Q: What chemical problem does this site pose for a binder?

A: The target, a 4Fe-4S ferredoxin-type domain-containing protein from an unclassified Psychromonas, offers a largely helical surface where greasy side chains lie beside lysines and arginines. A binder has to cover the former without stranding the charges. All structures and binding changes here are computed, not measured in the lab.

Q: The target sequence is: MRKKPDCKTAMLNIITLVKEYFPFEDSNINICGDTCVGCPKKSIELVETEIMHWESALACGETPTFKDISGFAKLCKNVRRGLVRNGLLS

The starting 89-residue minibinder is: MKEEVEKIMQKAQRKIKKILLTKSSSSSLEELQEELFDVILDTILKLAEILGENASPEESEEMFSEMISFLIDRAREAVREFKERLEEN

Modelled complex:
Amino acid sequence: MRKKPDCKTAMLNIITLVKEYFPFEDSNINICGDTCVGCPKKSIELVETEIMHWESALACGETPTFKDISGFAKLCKNVRRGLVRNGLLS
Amino acid sequence: MKEEVEKIMQKAQRKIKKILLTKSSSSSLEELQEELFDVILDTILKLAEILGENASPEESEEMFSEMISFLIDRAREAVREFKERLEEN
């Protein structure tokens, strides 16, 4: 029997999308130098940590709630906006 | 409640199509993907708010996941179509 799609599948798809658009491996993020505004490096680490958290939780059989997914999407949107504001993304 | 979801999805699809149609051959793929990413995230937030508030748990989870998959597929199709447009030059 084909399984119905659920919030676990939704979160996995969102994580995959975020990994495509976030510069987790870009060393240029570390060029804040002497003047770091908004802590973009720390903000990216928060998203990365949240991804690792959910990947682990999903592997253990947990299913995220709508609130969990909304919170993750909001975090990603806020961090991306901060990166654009600091000229680190287009 | 279903009507609100349908309106949100239709609006998101129109935004994706408009983004693809307004990009010229001089536009970068990165610009396209960035605008598509914005549309997808905004739509996810709207859907989660509506479905988490008022629908039955089982039906809401299925609908949410199906709509997200649909959105992502539409965006990937737009990226694929844009790439094909560039290759024809």

Does replacing the binder's serine 65 with alanine weaken binding?

A: No, predicted binding is stronger, and this becomes the best design so far. On helix 3, Ala65 still rests against the target's Pro5 and Asp6. The serine's hydrogen bond to the Asp6 backbone goes, while binder Glu61 gains one to the target's Cys7 backbone. A small nonpolar group may fit this loop better.

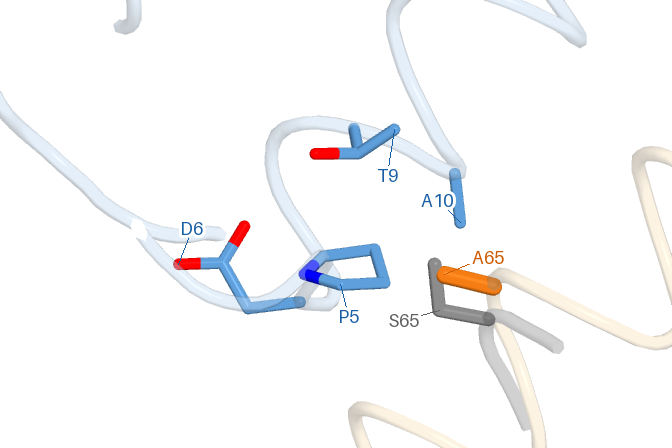
Serine 65 (gray) to alanine (orange), with the target's Pro5, Asp6, Thr9 and Ala10 in blue. Throughout, dashed lines are the polar contacts of just the one model drawn; the discussion ignores those that don't recur across predictions.

Q: Imagine the best design so far with only aspartate 38 changed to glutamate. How does affinity compare?

A: Predicted affinity is comparable, so the replacement is not kept. The longer acid on helix 2 trades a salt bridge with the target's Arg80 for bridges with Lys77 and Arg81, apparently an even exchange.

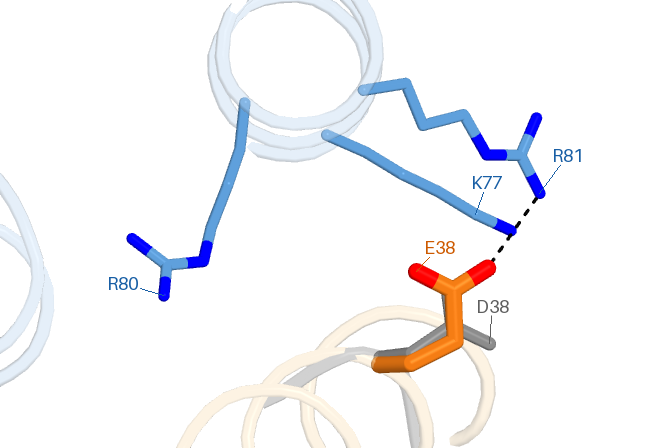
Aspartate 38 to glutamate, with the target's Lys77, Arg80 and Arg81.

Q: Summarise the effect of glutamate 30 to valine, glutamate 34 to glutamine and glutamate 61 to lysine.

A: Predicted binding is unaltered, and none is kept. Val30, like the glutamate, only grazes the target's Ser90. Gln34 swaps a salt bridge to the target's Arg80 for hydrogen bonds to Arg80 and the Tyr21 backbone. Lys61 removes a like-charge pairing with the target's Asp6 but loses the Cys7 hydrogen bond.

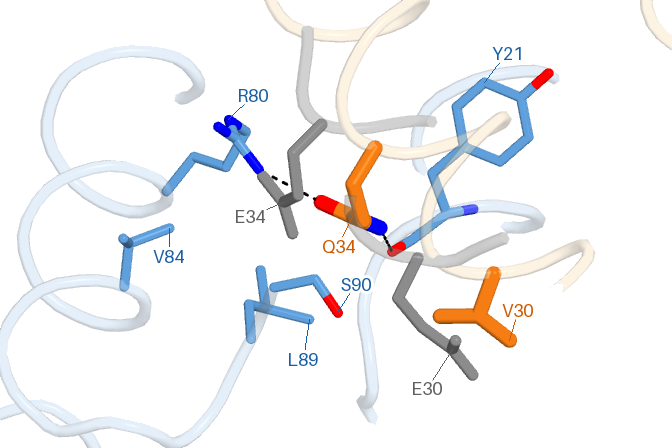
Glutamate 34 to glutamine and glutamate 30 to valine, with the target's Tyr21, Arg80 and Ser90.

Q: Could glutamate 61 to glutamine with phenylalanine 64 to leucine tighten the hold?

A: No, the modelled hold is looser. Gln61 keeps the hydrogen bond to the target's Cys7. Leu64 still meets the target's Phe66 and Ile69 but no longer reaches Ala10. The missing ring may be the cost, though neither replacement is isolated.

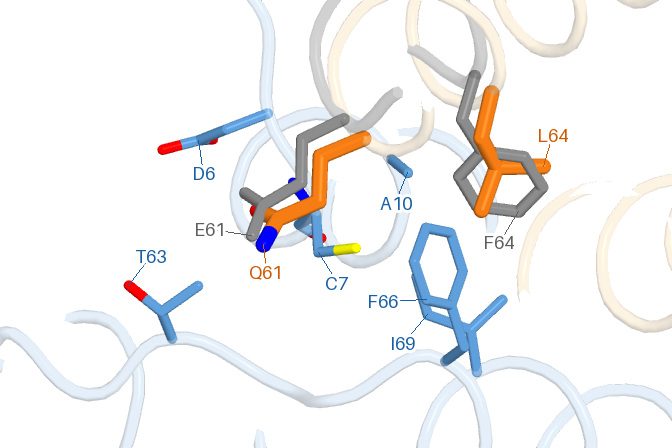
Glutamate 61 to glutamine and phenylalanine 64 to leucine, with the target's Cys7, Ala10, Phe66 and Ile69.

Q: Do leucine 41 to isoleucine and glutamate 62 to alanine make a better binder?

A: No, it is predicted to be no different, so neither stays. Ile41 keeps the target's Ala73 and Lys77 but loses Cys76, and Ala62 keeps Pro5 but loses Lys4. Those contacts seem dispensable here.

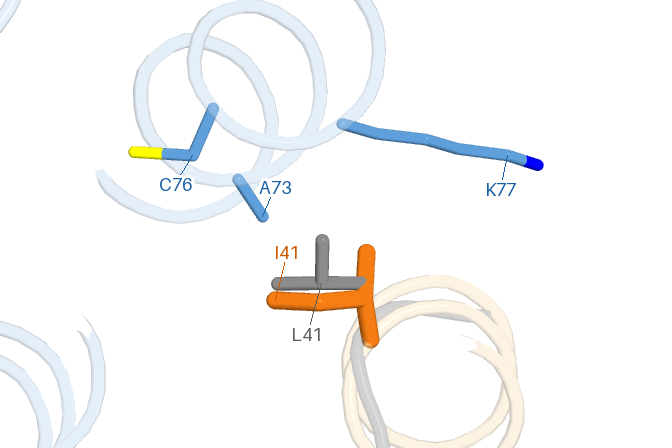
Leucine 41 to isoleucine, with the target's Ala73, Cys76 and Lys77.

Q: Is binding weaker with aspartate 42 to asparagine, leucine 45 to asparagine and phenylalanine 64 to histidine?

A: Yes, it is predicted to be far weaker, with no reliable placement of the binder. The variant gives up the acid paired with the target's Lys77 and puts polar groups where hydrophobic ones cover Ala73, Phe66 and Ile69. Any of these could be responsible.

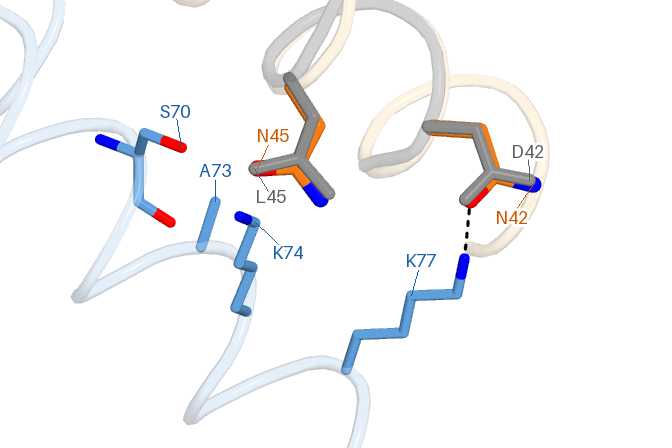
Leucine 45 and aspartate 42 to asparagine, with the target's Ser70, Ala73, Lys74 and Lys77.

Q: How does affinity compare with glutamine 33 to phenylalanine, isoleucine 44 to leucine and serine 60 to tyrosine?

A: Computed affinity is much lower, again without a trustworthy arrangement. The original residues touch the target's Tyr21, Ile14 and Phe66, respectively. Two new rings might crowd the interface, but there are no new contacts to confirm that.

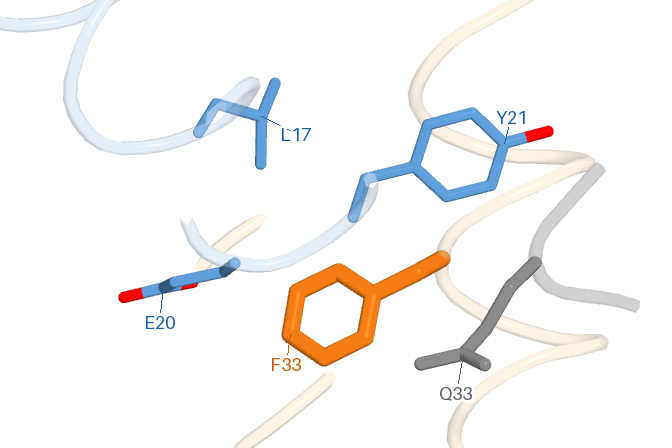
Glutamine 33 to phenylalanine, with the target's Leu17, Glu20 and Tyr21.

Q: What follows from glutamate 30 to valine together with aspartate 38 to glutamate?

A: Predicted binding is enhanced, and both are carried forward. Val30 now settles against the target's Ser90, while Glu38 leaves Arg80 to lie along Lys77 and pair with Arg81. Glu38 alone is neutral, so the valine appears to contribute, perhaps only in this combination.

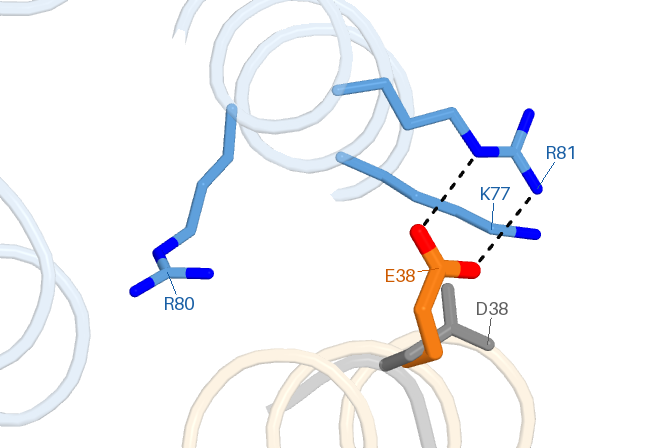
Aspartate 38 to glutamate, with the target's Lys77, Arg80 and Arg81.

Q: Could aspartate 42 to tyrosine and glutamate 62 to glutamine give a tighter hold?

A: No, the expected hold is far looser. Tyr42 forfeits the salt bridge to the target's Lys77 and hardly meets it. Gln62 leaves the target's Lys4 and hydrogen-bonds to the Pro5 backbone. Since alanine is tolerated at 62 in an earlier variant, the lost bridge is the likelier cause.

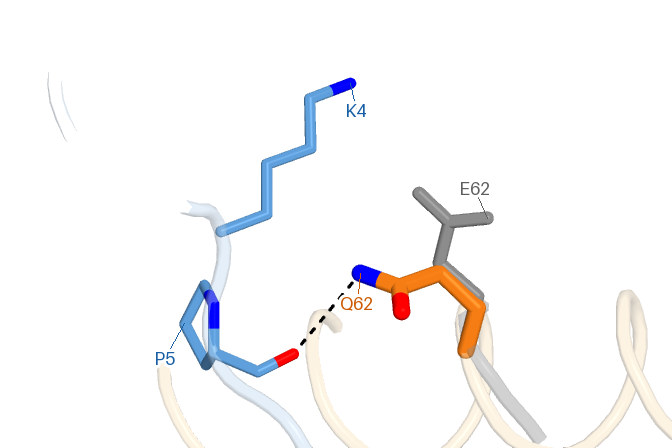
Glutamate 62 to glutamine by the target's Lys4 and Pro5, with the old binder superimposed on the new pose.

Q: Do leucine 51 to arginine and glutamate 61 to glutamine improve the binder?

A: No, it is predicted to be much worse. Arg51 still touches the target's Phe66, but brings a charge to a hydrophobic contact. Gln61 shifts from the target's Asp6 and Cys7 toward Thr65, losing its hydrogen bond. Both variants containing Gln61 do poorly, so arginine cannot take all the blame.

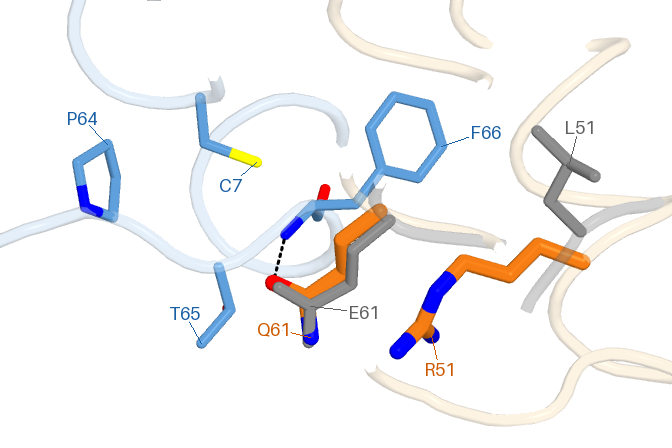
Glutamate 61 to glutamine and leucine 51 to arginine by the target's Cys7, Thr65 and Phe66, with the old binder superimposed on the new pose.

Q: Might glutamate 66 to tyrosine and isoleucine 72 to valine weaken binding?

A: Yes, greatly, according to the prediction. Binder Tyr66 makes fuller contact with the target's Pro5, but the shorter Val72 keeps only Asn13 and loses Leu17. Uncovering that leucine may matter, as may the added ring.

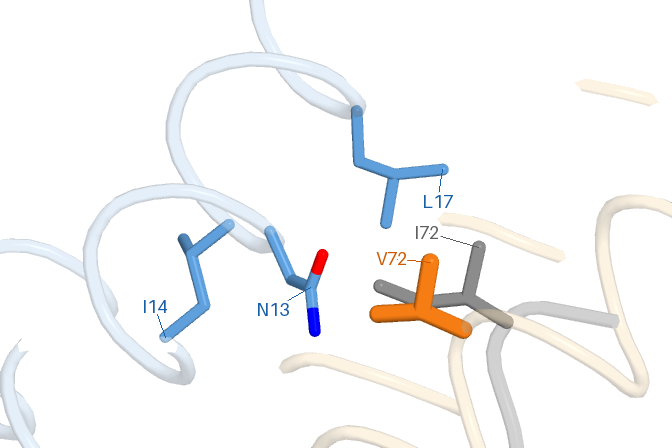
Isoleucine 72 to valine, with the target's Asn13, Ile14 and Leu17.

Q: Imagine leucine 36 to tryptophan with glutamate 38 back to aspartate. Where does affinity stand?

A: Predicted affinity is far lower. Trp36, like the leucine, only brushes the target's Tyr21, and Asp38 loses the bridge to Arg81. Earlier designs manage with aspartate, so that loss hardly explains so large a drop.

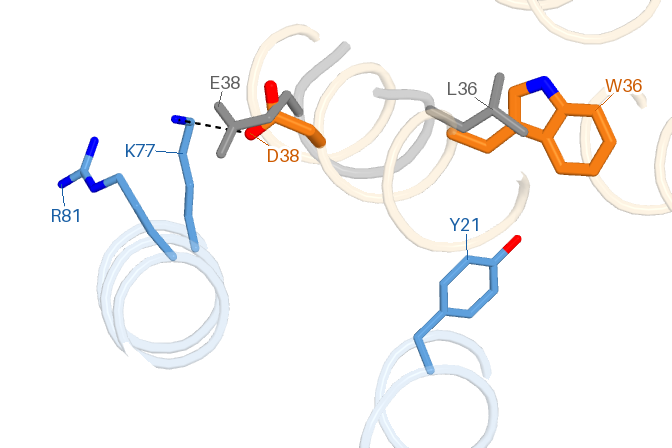
Glutamate 38 to aspartate and leucine 36 to tryptophan, with the target's Tyr21, Lys77 and Arg81.

Q: Summarise isoleucine 40 to valine, leucine 45 to isoleucine and glycine 52 to aspartate.

A: Modelled binding is enhanced, and all three are kept. Val40 draws back from the target's Leu17, Ile45 retains Ala73 and Lys74 but leaves Ser70, and Asp52 reaches Phe66. Binder Ala48 takes over Ser70, and binder Glu49 gains a salt bridge to Lys74. Helix 2 may seat better, though the credit cannot be divided.

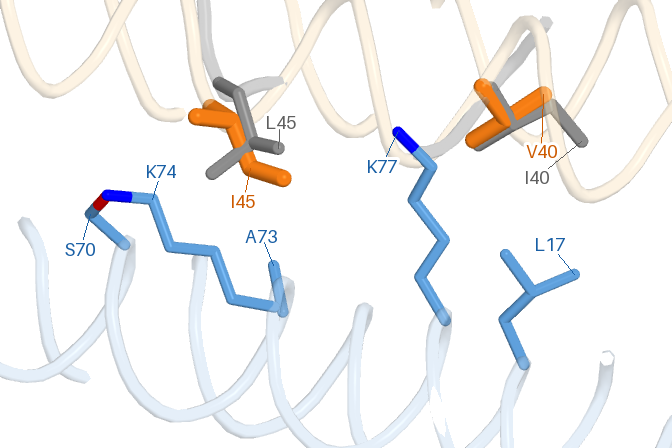
Leucine 45 to isoleucine and isoleucine 40 to valine, with the target's Leu17, Ser70, Ala73 and Lys74.

Q: Could leucine 36 to phenylalanine, alanine 48 to isoleucine and glutamate 62 to leucine tighten the hold?

A: No, the predicted hold is much looser. Phe36 finds no lasting partner, Leu62 loses the target's Lys4, and Ile48 adds Ile69 to its contacts with the target's Phe66 and Ser70. Binder Glu49 loses its bridge. Bulk at 36 or 48 may disturb the fit.

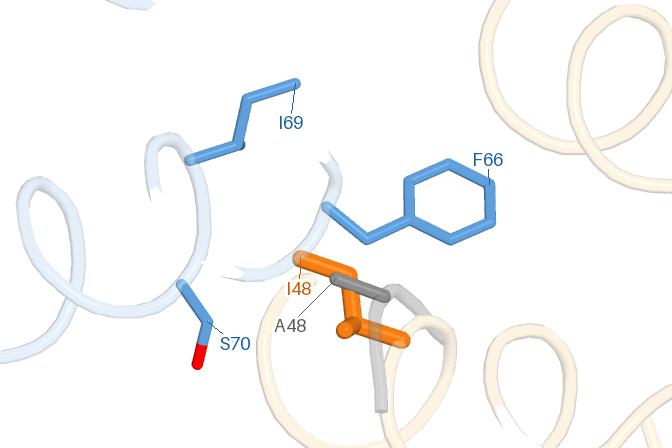
Alanine 48 to isoleucine, with the target's Phe66, Ile69 and Ser70.

Q: Do methionine 1 to proline, glutamate 34 to asparagine and leucine 41 to methionine make a better binder?

A: Yes, in the prediction, and all three go forward. Position 1 stays clear of the target. Asn34 keeps the target's Val84 and adds a hydrogen bond to Arg80. Met41 covers the target's Ala73 and Lys77 as leucine does, while binder Ile44 gains Ala73. Flexible methionine may allow closer packing, but its effect is not isolated.

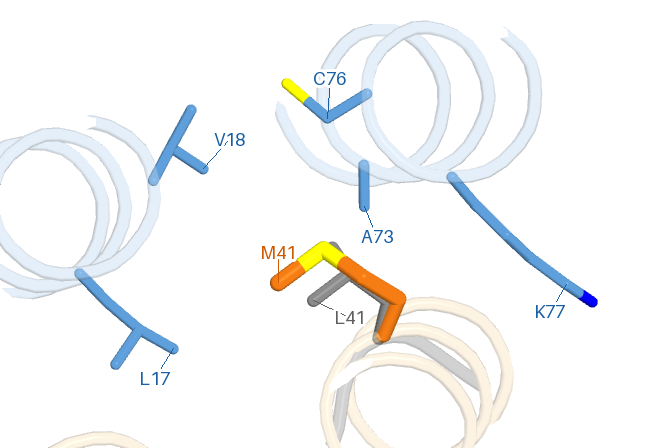
Leucine 41 to methionine, with the target's Ala73, Cys76 and Lys77.

Q: Is binding weaker with glutamine 33 to methionine, alanine 48 to valine and arginine 76 to lysine?

A: Not weaker, just equivalent in the prediction, so none is kept. Met33 and Val48 keep their partners on the target, while Lys76 loses the bridge to its Glu20 and binder Glu49 the one to Lys74. New contacts with the target's Leu17 and Ile14 may compensate.

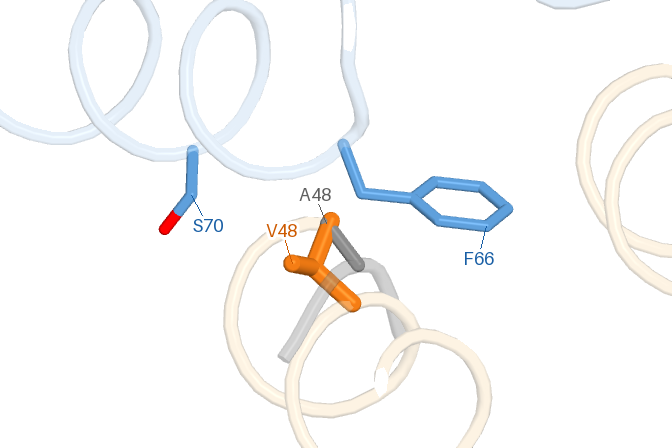
Alanine 48 to valine, with the target's Phe66 and Ser70.

Q: How does affinity compare with only glutamine 33 to glutamate?

A: Predicted affinity is roughly unchanged, and glutamine stays. Either side chain lies against the target's Tyr21, a contact seemingly indifferent to the charge.

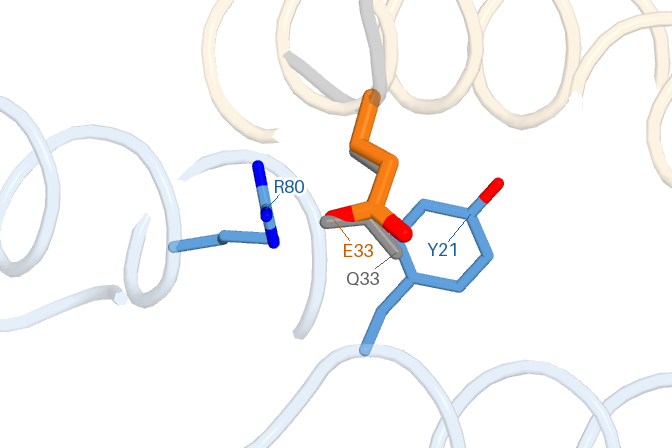
Glutamine 33 to glutamate, with the target's Tyr21 and Arg80.

Q: Which design is best overall?

A: The one that gains Pro1, Asn34 and Met41 on top of Val30, Glu38, Val40, Ile45, Asp52 and Ala65. It has a confidently modelled interface and is predicted to bind far better than the start: PKEEVEKIMQKAQRKIKKILLTKSSSSSLVELQNELFEVVMDTIIKLAEILDENASPEESEEMFAEMISFLIDRAREAVREFKERLEEN

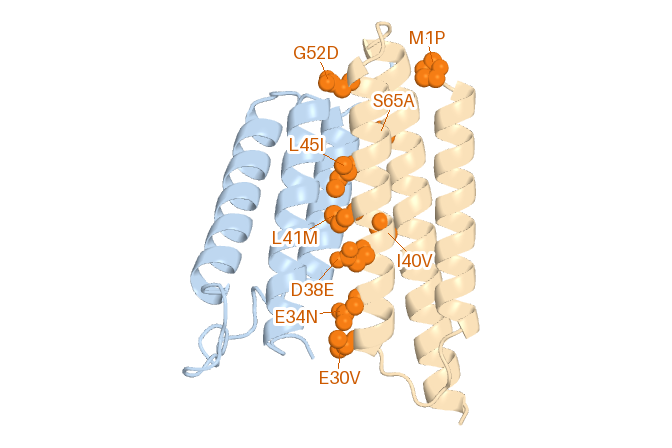
The final complex, with the target pale blue, the binder pale orange and the changed side chains as orange spheres.

Q: What does this target want from a binder?

A: The predictions favor a hydrophobic middle on helices 2 and 3. Binder Phe37 covers the target's Val18, Tyr21 and Phe22, while Met41, Ile44 and Ile45 surround its Ala73. Binder Leu51 and Phe64 meet the target's Phe66, and Ile68 and Ile72 cover its Ile14 and Leu17. Around these, the predictions favor acids at binder positions 38, 42, 49 and 52, facing the target's Arg81, Lys77, Lys74 and Lys67. They also favor alanine at 65, valine at 30 and a hydrogen-bonding partner for the target's Arg80 at 34.

Judging from combined replacements, they discourage removing the acid at 42, putting polar or charged groups at 45, 51 or 64, shortening 64 or 72, using glutamine at 61, and adding aromatic bulk at edge positions such as 36.